Client: The target is a mobilization protein from Weeksellaceae, possibly just one domain: MKRNKKIEIRVSENEKKMISDKAERTGLKTSEYIRKSSLDKSLNFRFSKEEIEAWKNLTFISTALRNLTNILSKENREELISELKNINEQIKVEIQKFLR

My starting minibinder is: MSSHRRPEKPFEKPNIPYLLELFDLVSDLIDLVEDPDSVDTRSVRRRIRRIIRIVERAKRRPIRQAARQ

Co-folded model of the target and the binder:
Amino acid sequence: MKRNKKIEIRVSENEKKMISDKAERTGLKTSEYIRKSSLDKSLNFRFSKEEIEAWKNLTFISTALRNLTNILSKENREELISELKNINEQIKVEIQKFLR
Amino acid sequence: MSSHRRPEKPFEKPNIPYLLELFDLVSDLIDLVEDPDSVDTRSVRRRIRRIIRIVERAKRRPIRQAARQ
């Protein structure tokens, strides 16, 4: 609950760079990455599998979103609505993967 | 059981919070575009760009930030 205790470790310069790089890859501060990695080993494993898949699908979604500017230039409202609904369906599929 | 890890909450998984926000934003945009009286091409384009920015940030946080942030 309260986190007001500290743990101090010594690391080599290479280890510090490697740990900092891994923390940034997860989107965590270095201290938080170290803490979660030490307490919950499955966190890293779960993130690497499901996150890689999610990033592939986020790229697919971002490409579809960029295509919307082309659809908007044609001023075709029905095509725009159809593509937006398709994007939402793909987002829903990705959400369901993470809820499982 | 309840004293330890249980099924993941969506609390800190970076993808789920962004995906829920994306779904809401795109749904709001659909509602806006379906109303012909309120559609403004400039406003729709601006909102599309905002949604794209959110997706690109979600892609960077889990993996990209380790490389370039």
């Amino acid at each position: 609950m309260k986190r007001n205790k500290k743990i101090e470790i010594r690391v080599s310069e290479n280890e510090k760079k490697m740990i900092s790089d891994k923390a940034e890859r997860t989107g965590l501060k270095t201290s938080e990455y170290i803490r979660k990695s030490s307490l919950d080993k499955s966190l890293n494993f779960r993130f690497s599998k499901e996150e890689i898949e999610a990033w592939k699908n986020l790229t697919f979604i971002s490409t579809a979103l960029r295509n919307l500017t082309n659809i908007l230039s044609k001023e075709n409202r029905e095509e725009l609505i159809s593509e937006l609904k398709n994007i939402n369906e793909q987002i829903k599929v990705e959400i369901q993967k993470f809820l499982r | 059981m309840s004293s330890h890890r249980r099924p993941e909450k969506p609390f800190e998984k970076p993808n789920i919070p962004y995906l829920l926000e994306l779904f809401d934003l795109v749904s709001d945009l659909i509602d806006l575009v379906e109303d012909p009286d309120s559609v403004d091409t400039r406003s729709v384009r601006r909102r599309i760009r905002r949604i794209i920015r959110i997706v690109e940030r979600a892609k960077r946080r889990p993996i990209r930030q380790a490389a370039r942030q």

Where do they meet?

Consultant: Binder helix 1 lies along the target's Leu80, Leu84, Ile91, Ile95 and Phe98, while helix 2 covers its Trp55, Leu58, Leu65 and Leu72. All structures and outcomes here are computed, not measured. Each mutant is compared with the reference, the best design so far.

Client: If the binder acquires Arg45Trp and Ala58Leu, which way does binding move?

Consultant: Downward, the prediction says. In helix 2, Arg45 rests on target Leu72, and Ala58 grazes target Trp55 and Leu58. The added bulk may fit poorly, but the mutant's placement is too uncertain to tell.

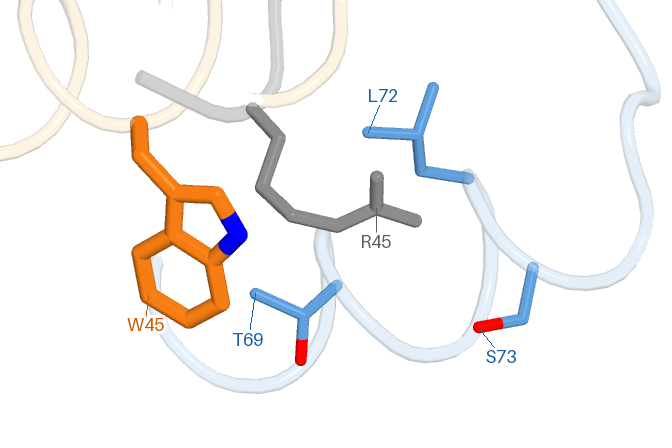
Arg45Trp overlaid on the earlier pose near target Leu72, with old side chains gray, new ones orange and target residues blue. Here and below, any dashes link polar atoms that lie close in one sampled model; only those that persist from model to model count as bonds in the text.

Client: Any binding penalty from Ile52Leu with Ile63Lys?

Consultant: None; a bonus is predicted, making this the reference. Leu52 keeps target Leu65 and Arg66 and adds Ser62, perhaps because leucine branches farther out. Position 63 loses target Trp55, while helix 1 gains packing. Neither swap can claim sole credit.

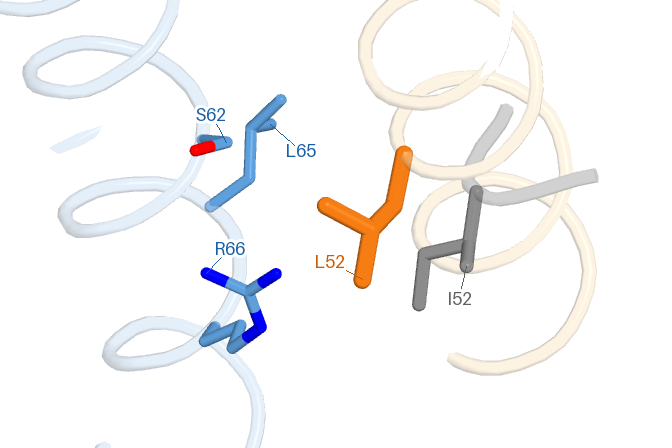
Ile52Leu by target Ser62, Leu65 and Arg66, with the old binder overlaid on the new pose.

Client: What's the verdict on Pro17Val and Lys59Glu?

Consultant: Unfavorable: weaker predicted binding. Val17 keeps target Asp40 and adds Ser37. Glu59 removes a like-charge pairing with target Arg66, but loses lysine's packing on target Leu58 and Thr59 and backbone hydrogen bond to Trp55. Those losses may outweigh the relief.

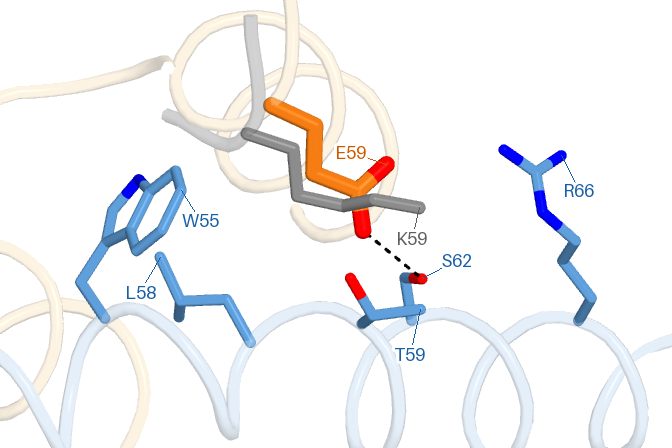
Lys59Glu among target Trp55, Leu58, Thr59, Ser62 and Arg66.

Client: Imagine the reference with Val44Leu and Lys59Phe. How would affinity compare?

Consultant: Lower, as modelled. Leu44 meets target Leu72 just as valine does. Phe59 packs against target Trp55, Leu58, Thr59 and Ser62, but its ring cannot replace lysine's hydrogen bond to that serine, and some packing elsewhere disappears.

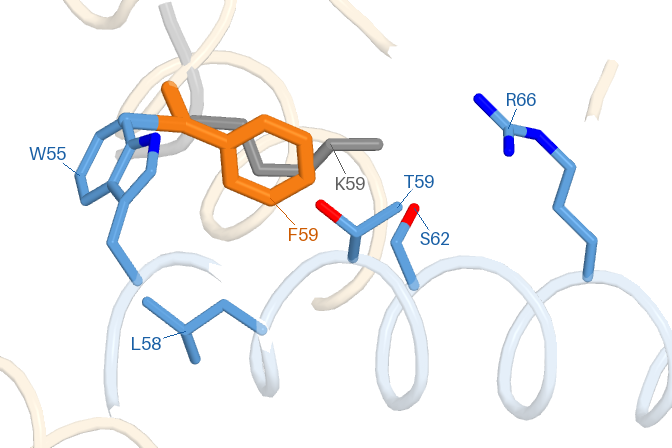
Lys59Phe beside target Trp55, Leu58, Thr59 and Ser62.

Client: Where would Phe23Met with Pro36Leu take binding?

Consultant: Downward, by prediction. Phe23 in helix 1 presses on target residues including Asn88 and Ile91, while Pro36 in the loop only brushes target Arg77. Flexible methionine may be a poor substitute for the ring, though no reliable pose emerges to show it.

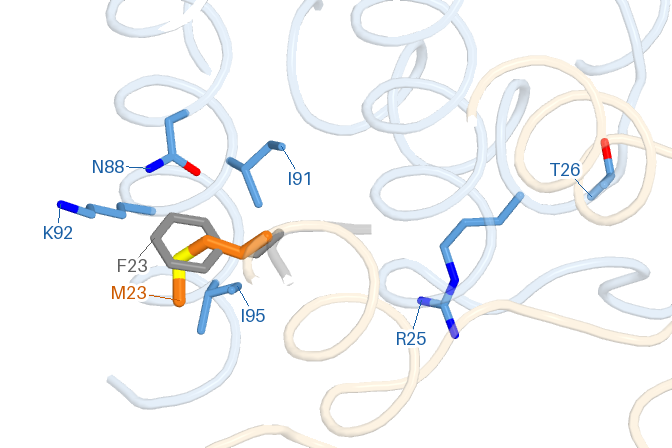
Phe23Met near target Asn88, Ile91 and Ile95.

Client: Is there a penalty for Leu19Ile and Asp24Gln?

Consultant: Yes, a large predicted one, with no dependable pose. Leu19 sits among target Ile91, Glu94, Ile95 and Phe98; Asp24 touches target Lys22. Branching next to the backbone might crowd position 19, and glutamine removes a charge near that lysine.

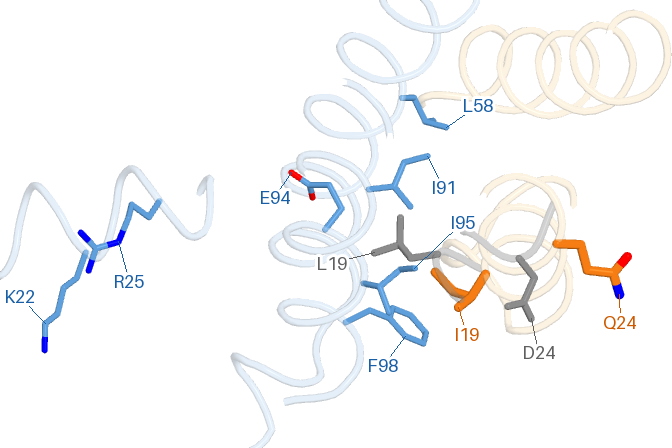
Leu19Ile and Asp24Gln with target Lys22, Ile91, Glu94, Ile95 and Phe98.

Client: Your verdict on Lys13Arg plus Asp28Phe?

Consultant: Strongly unfavorable for predicted binding. Lys13 lies against target Phe47 and Trp55 and forms a salt bridge with Glu51; Asp28 hardly reaches target Arg25. Arginine keeps the charge, yet the mutant cannot be confidently placed. The contacts don't explain why.

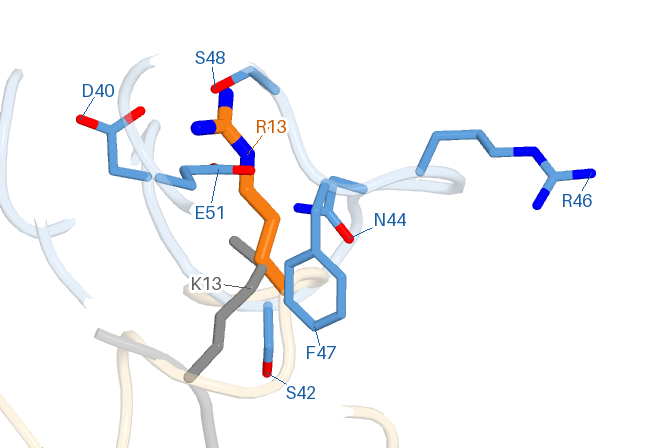
Lys13Arg overlaid on the earlier pose near target Phe47 and Glu51.

Client: Suppose only Pro14Ala and Val26Ser change. What happens to affinity?

Consultant: It is predicted to fall sharply, leaving the pose uncertain. Pro14 contacts target Ala54, Trp55 and Leu58, and Val26 contacts target Leu84, Ile87 and Asn88. Both swaps shrink side chains, probably sacrificing nonpolar packing in two places.

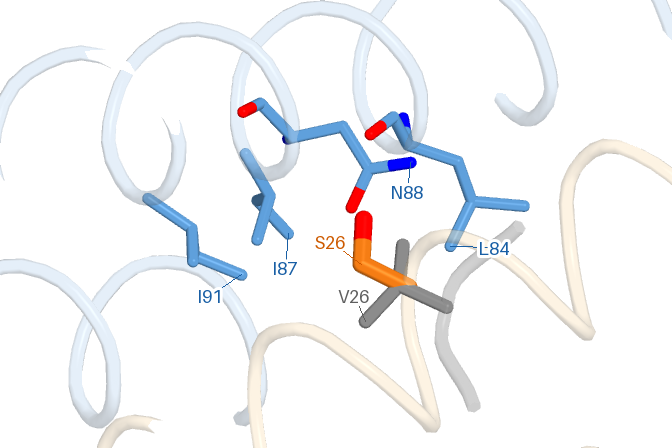
Val26Ser overlaid on the earlier pose near target Leu84, Ile87 and Asn88.

Client: With Leu20Lys and Leu52Phe, which direction does binding go?

Consultant: Down, according to the prediction, and no trustworthy pose results. Leu20 touches target Thr26, Tyr33 and Ile95; Leu52 fits against target Ser62, Leu65 and Arg66. A charge at the first site or a bulky ring at the second could be responsible.

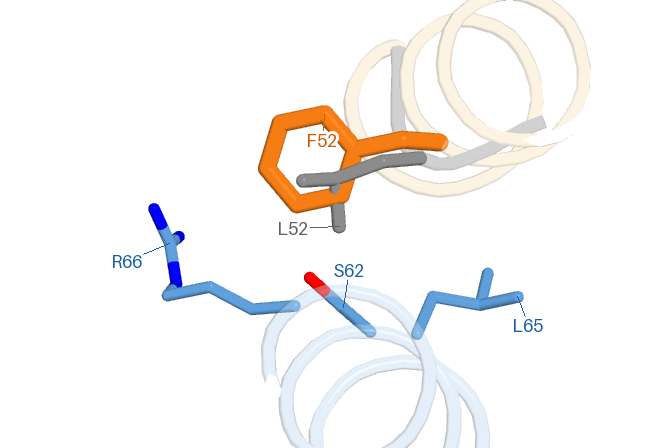
Leu52Phe beside target Ser62, Leu65 and Arg66.

Client: Do Leu19His and Pro36Ser carry a penalty?

Consultant: No, they bring a predicted gain and become the reference. In a shifted pose, His19 keeps target Ile91, Glu94 and Ile95, trading Phe98 for Leu58. Its flat, polar ring may suit that mixed surface. Ser36 turns a glancing touch on target Arg77 into a backbone hydrogen bond.

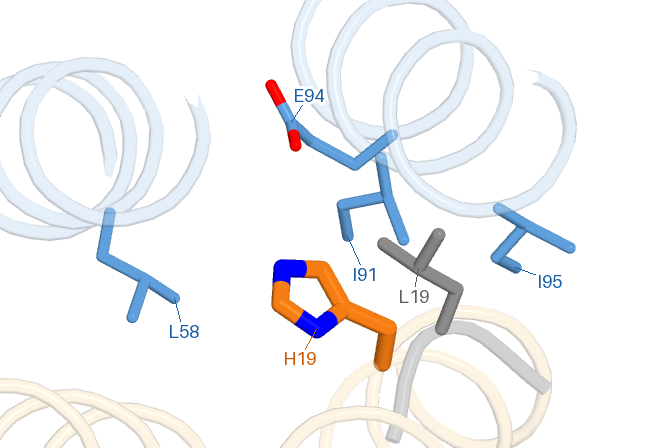
Leu19His among target Leu58, Ile91, Glu94 and Ile95, with the old binder overlaid on the new pose.

Client: How do you judge Ile16Met, Val33Asp, Glu34Phe and Arg45Ile together?

Consultant: Very unfavorably: much weaker predicted binding, without a credible pose. Ile16 and Arg45 touch target Phe98 and Leu72, respectively. Asp33 would put charge where valine meets target Leu80 and Ile81, and Phe34 cannot keep glutamate's salt bridge to target Lys85. Both look costly, but neither is isolated.

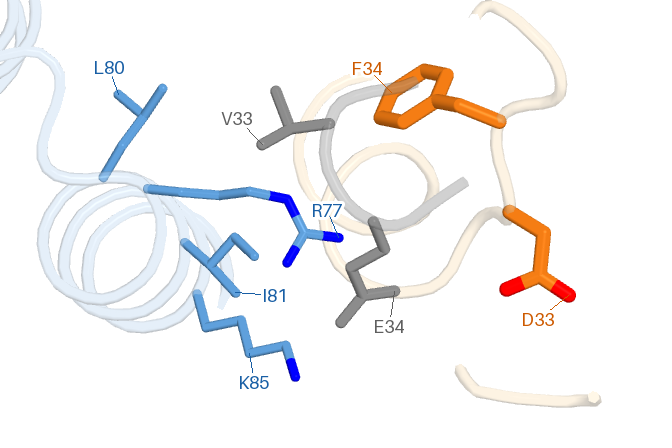
Glu34Phe and Val33Asp overlaid on the earlier pose near target Arg77, Leu80, Ile81 and Lys85.

Client: Picture a mutant with Lys59Gln and Pro62Val. How does its affinity compare?

Consultant: Comparable, as computed, so the reference stays. Gln59 keeps target Leu58, adds Trp55 and hydrogen-bonds to Thr59. Val62 retains target Trp55 and adds Glu51. Lost packing at binder Phe23 and Val39 may offset these gains.

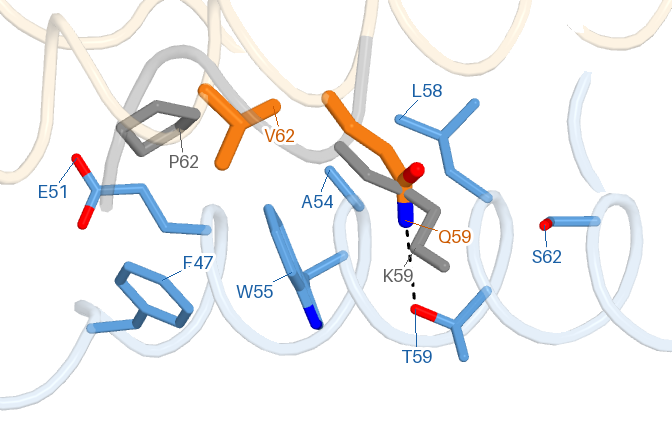
Lys59Gln and Pro62Val near target Glu51, Trp55, Leu58 and Thr59.

Client: Add Glu12Arg, Asn15Met, Val33Ile and Gln65His to the reference. Which way does binding move?

Consultant: Upward, by prediction, so all four carry forward. Three positions previously lacking steady contact now reach the target: Met15 meets its Ala54, Trp55 and Leu58, His65 its Phe47, and Arg12 just skims its Glu51. The larger Ile33 keeps target Leu80 and Ile81 and adds packing on Arg77. Broader coverage plausibly helps.

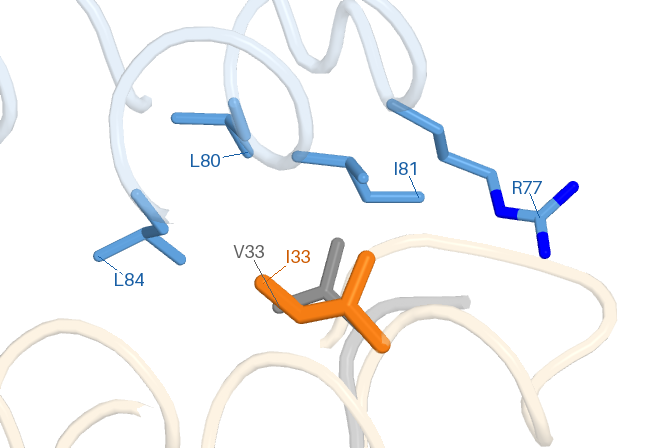
Val33Ile by target Arg77, Leu80 and Ile81, with the old binder overlaid on the new pose.

Client: Any penalty from Leu29Phe, Lys59Arg, His65Tyr and Arg68Ser?

Consultant: Yes, one is predicted. The pose shifts, and Tyr65 largely slips off target Phe47, which may contribute. Arg59 hydrogen-bonds to target Thr59 instead of Ser62. Phe29 merely keeps target Leu84, and position 68 makes no lasting contact either way.

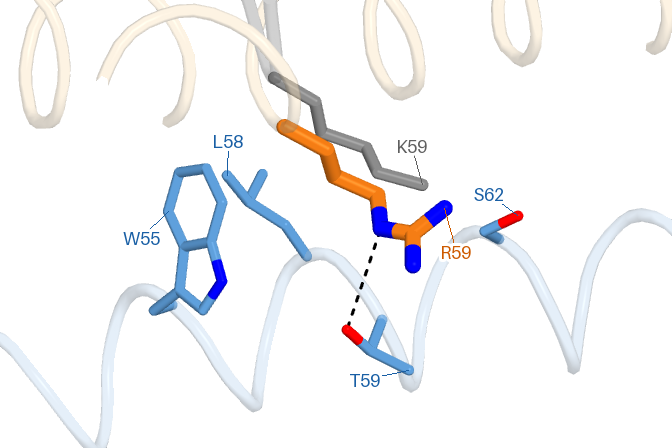
Lys59Arg near target Thr59 and Ser62, with the old binder overlaid on the new pose.

Client: And the verdict on Leu20Ser with Pro62Val?

Consultant: Favorable: stronger predicted binding, and a new reference. Ser20 nearly lets go of target Ile95, while position 62 goes from no steady contact to packing on target Glu51 and Trp55. As the pose shifts, binder Phe11 gains target Glu50, Glu51 and Ala54, though Met15 loses contacts. Pro62Val also appears in the earlier neutral mutant, so any benefit may depend on context.

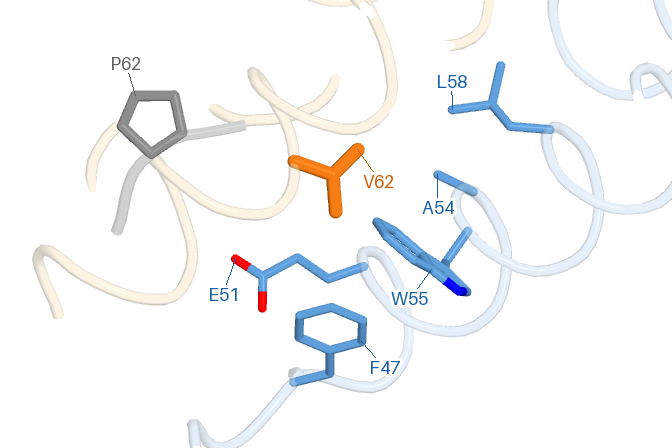
Pro62Val near target Glu51 and Trp55, with the old binder overlaid on the new pose.

Client: Imagine Phe11Tyr and Lys59Gln on this reference. How would affinity compare?

Consultant: Far lower, as modelled. The pose shifts and Tyr11 loses phenylalanine's target contacts, while binder Arg12 and His19 leave target Phe98. Gln59 keeps lysine's hydrogen bond to target Thr59 and is tolerated in the neutral mutant, so tyrosine's hydroxyl is the likelier, though unproven, cause.

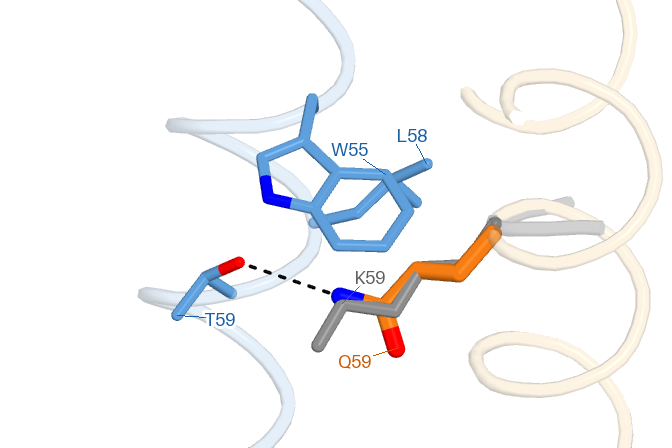
Lys59Gln beside target Trp55, Leu58 and Thr59.

Client: Which design comes out best?

Consultant: The reference completed by Leu20Ser and Pro62Val, with a confidently modelled interface and far better predicted binding than the start: MSSHRRPEKPFRKPMIPYHSELFDLVSDLIDLIEDSDSVDTRSVRRRIRRILRIVERAKRRVKRHAARQ

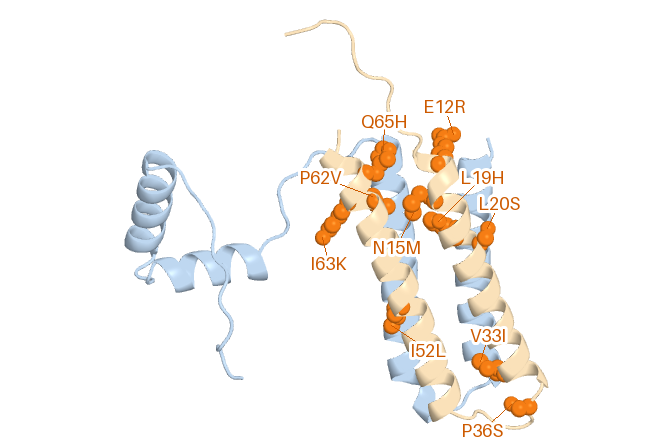
The whole final complex, target pale blue and binder pale orange, with side chains that differ from the start as orange spheres.

Client: So what does this target want?

Consultant: The predictions favor nonpolar packing from both helices, edged with polar contacts. On helix 1, that means Phe11 against target Ala54, Met15 and Ile16 on target Phe98, Phe23 on target Ile91, and aliphatic residues at 26, 29, 30 and 33 along target Leu80 to Leu84. Binder His19 hydrogen-bonds to target Asn57, while Arg12 and Glu34 pair with target Glu50 and Lys85. In the loop, Ser36 makes a backbone hydrogen bond to target Arg77.

On helix 2, they favor Val44 on target Leu72, Ile48 and Leu52 on target Leu65, and Val62 on target Trp55. Position 59 seems to suit a flexible side chain like lysine that both packs and hydrogen-bonds.

They discourage charge at 20 or 33, serine at 26, isoleucine at 19, tyrosine at 11, losing the acid at 34, and bulkier aromatics at 45 or 52. Every swap comes with others, so these individual preferences remain inferences.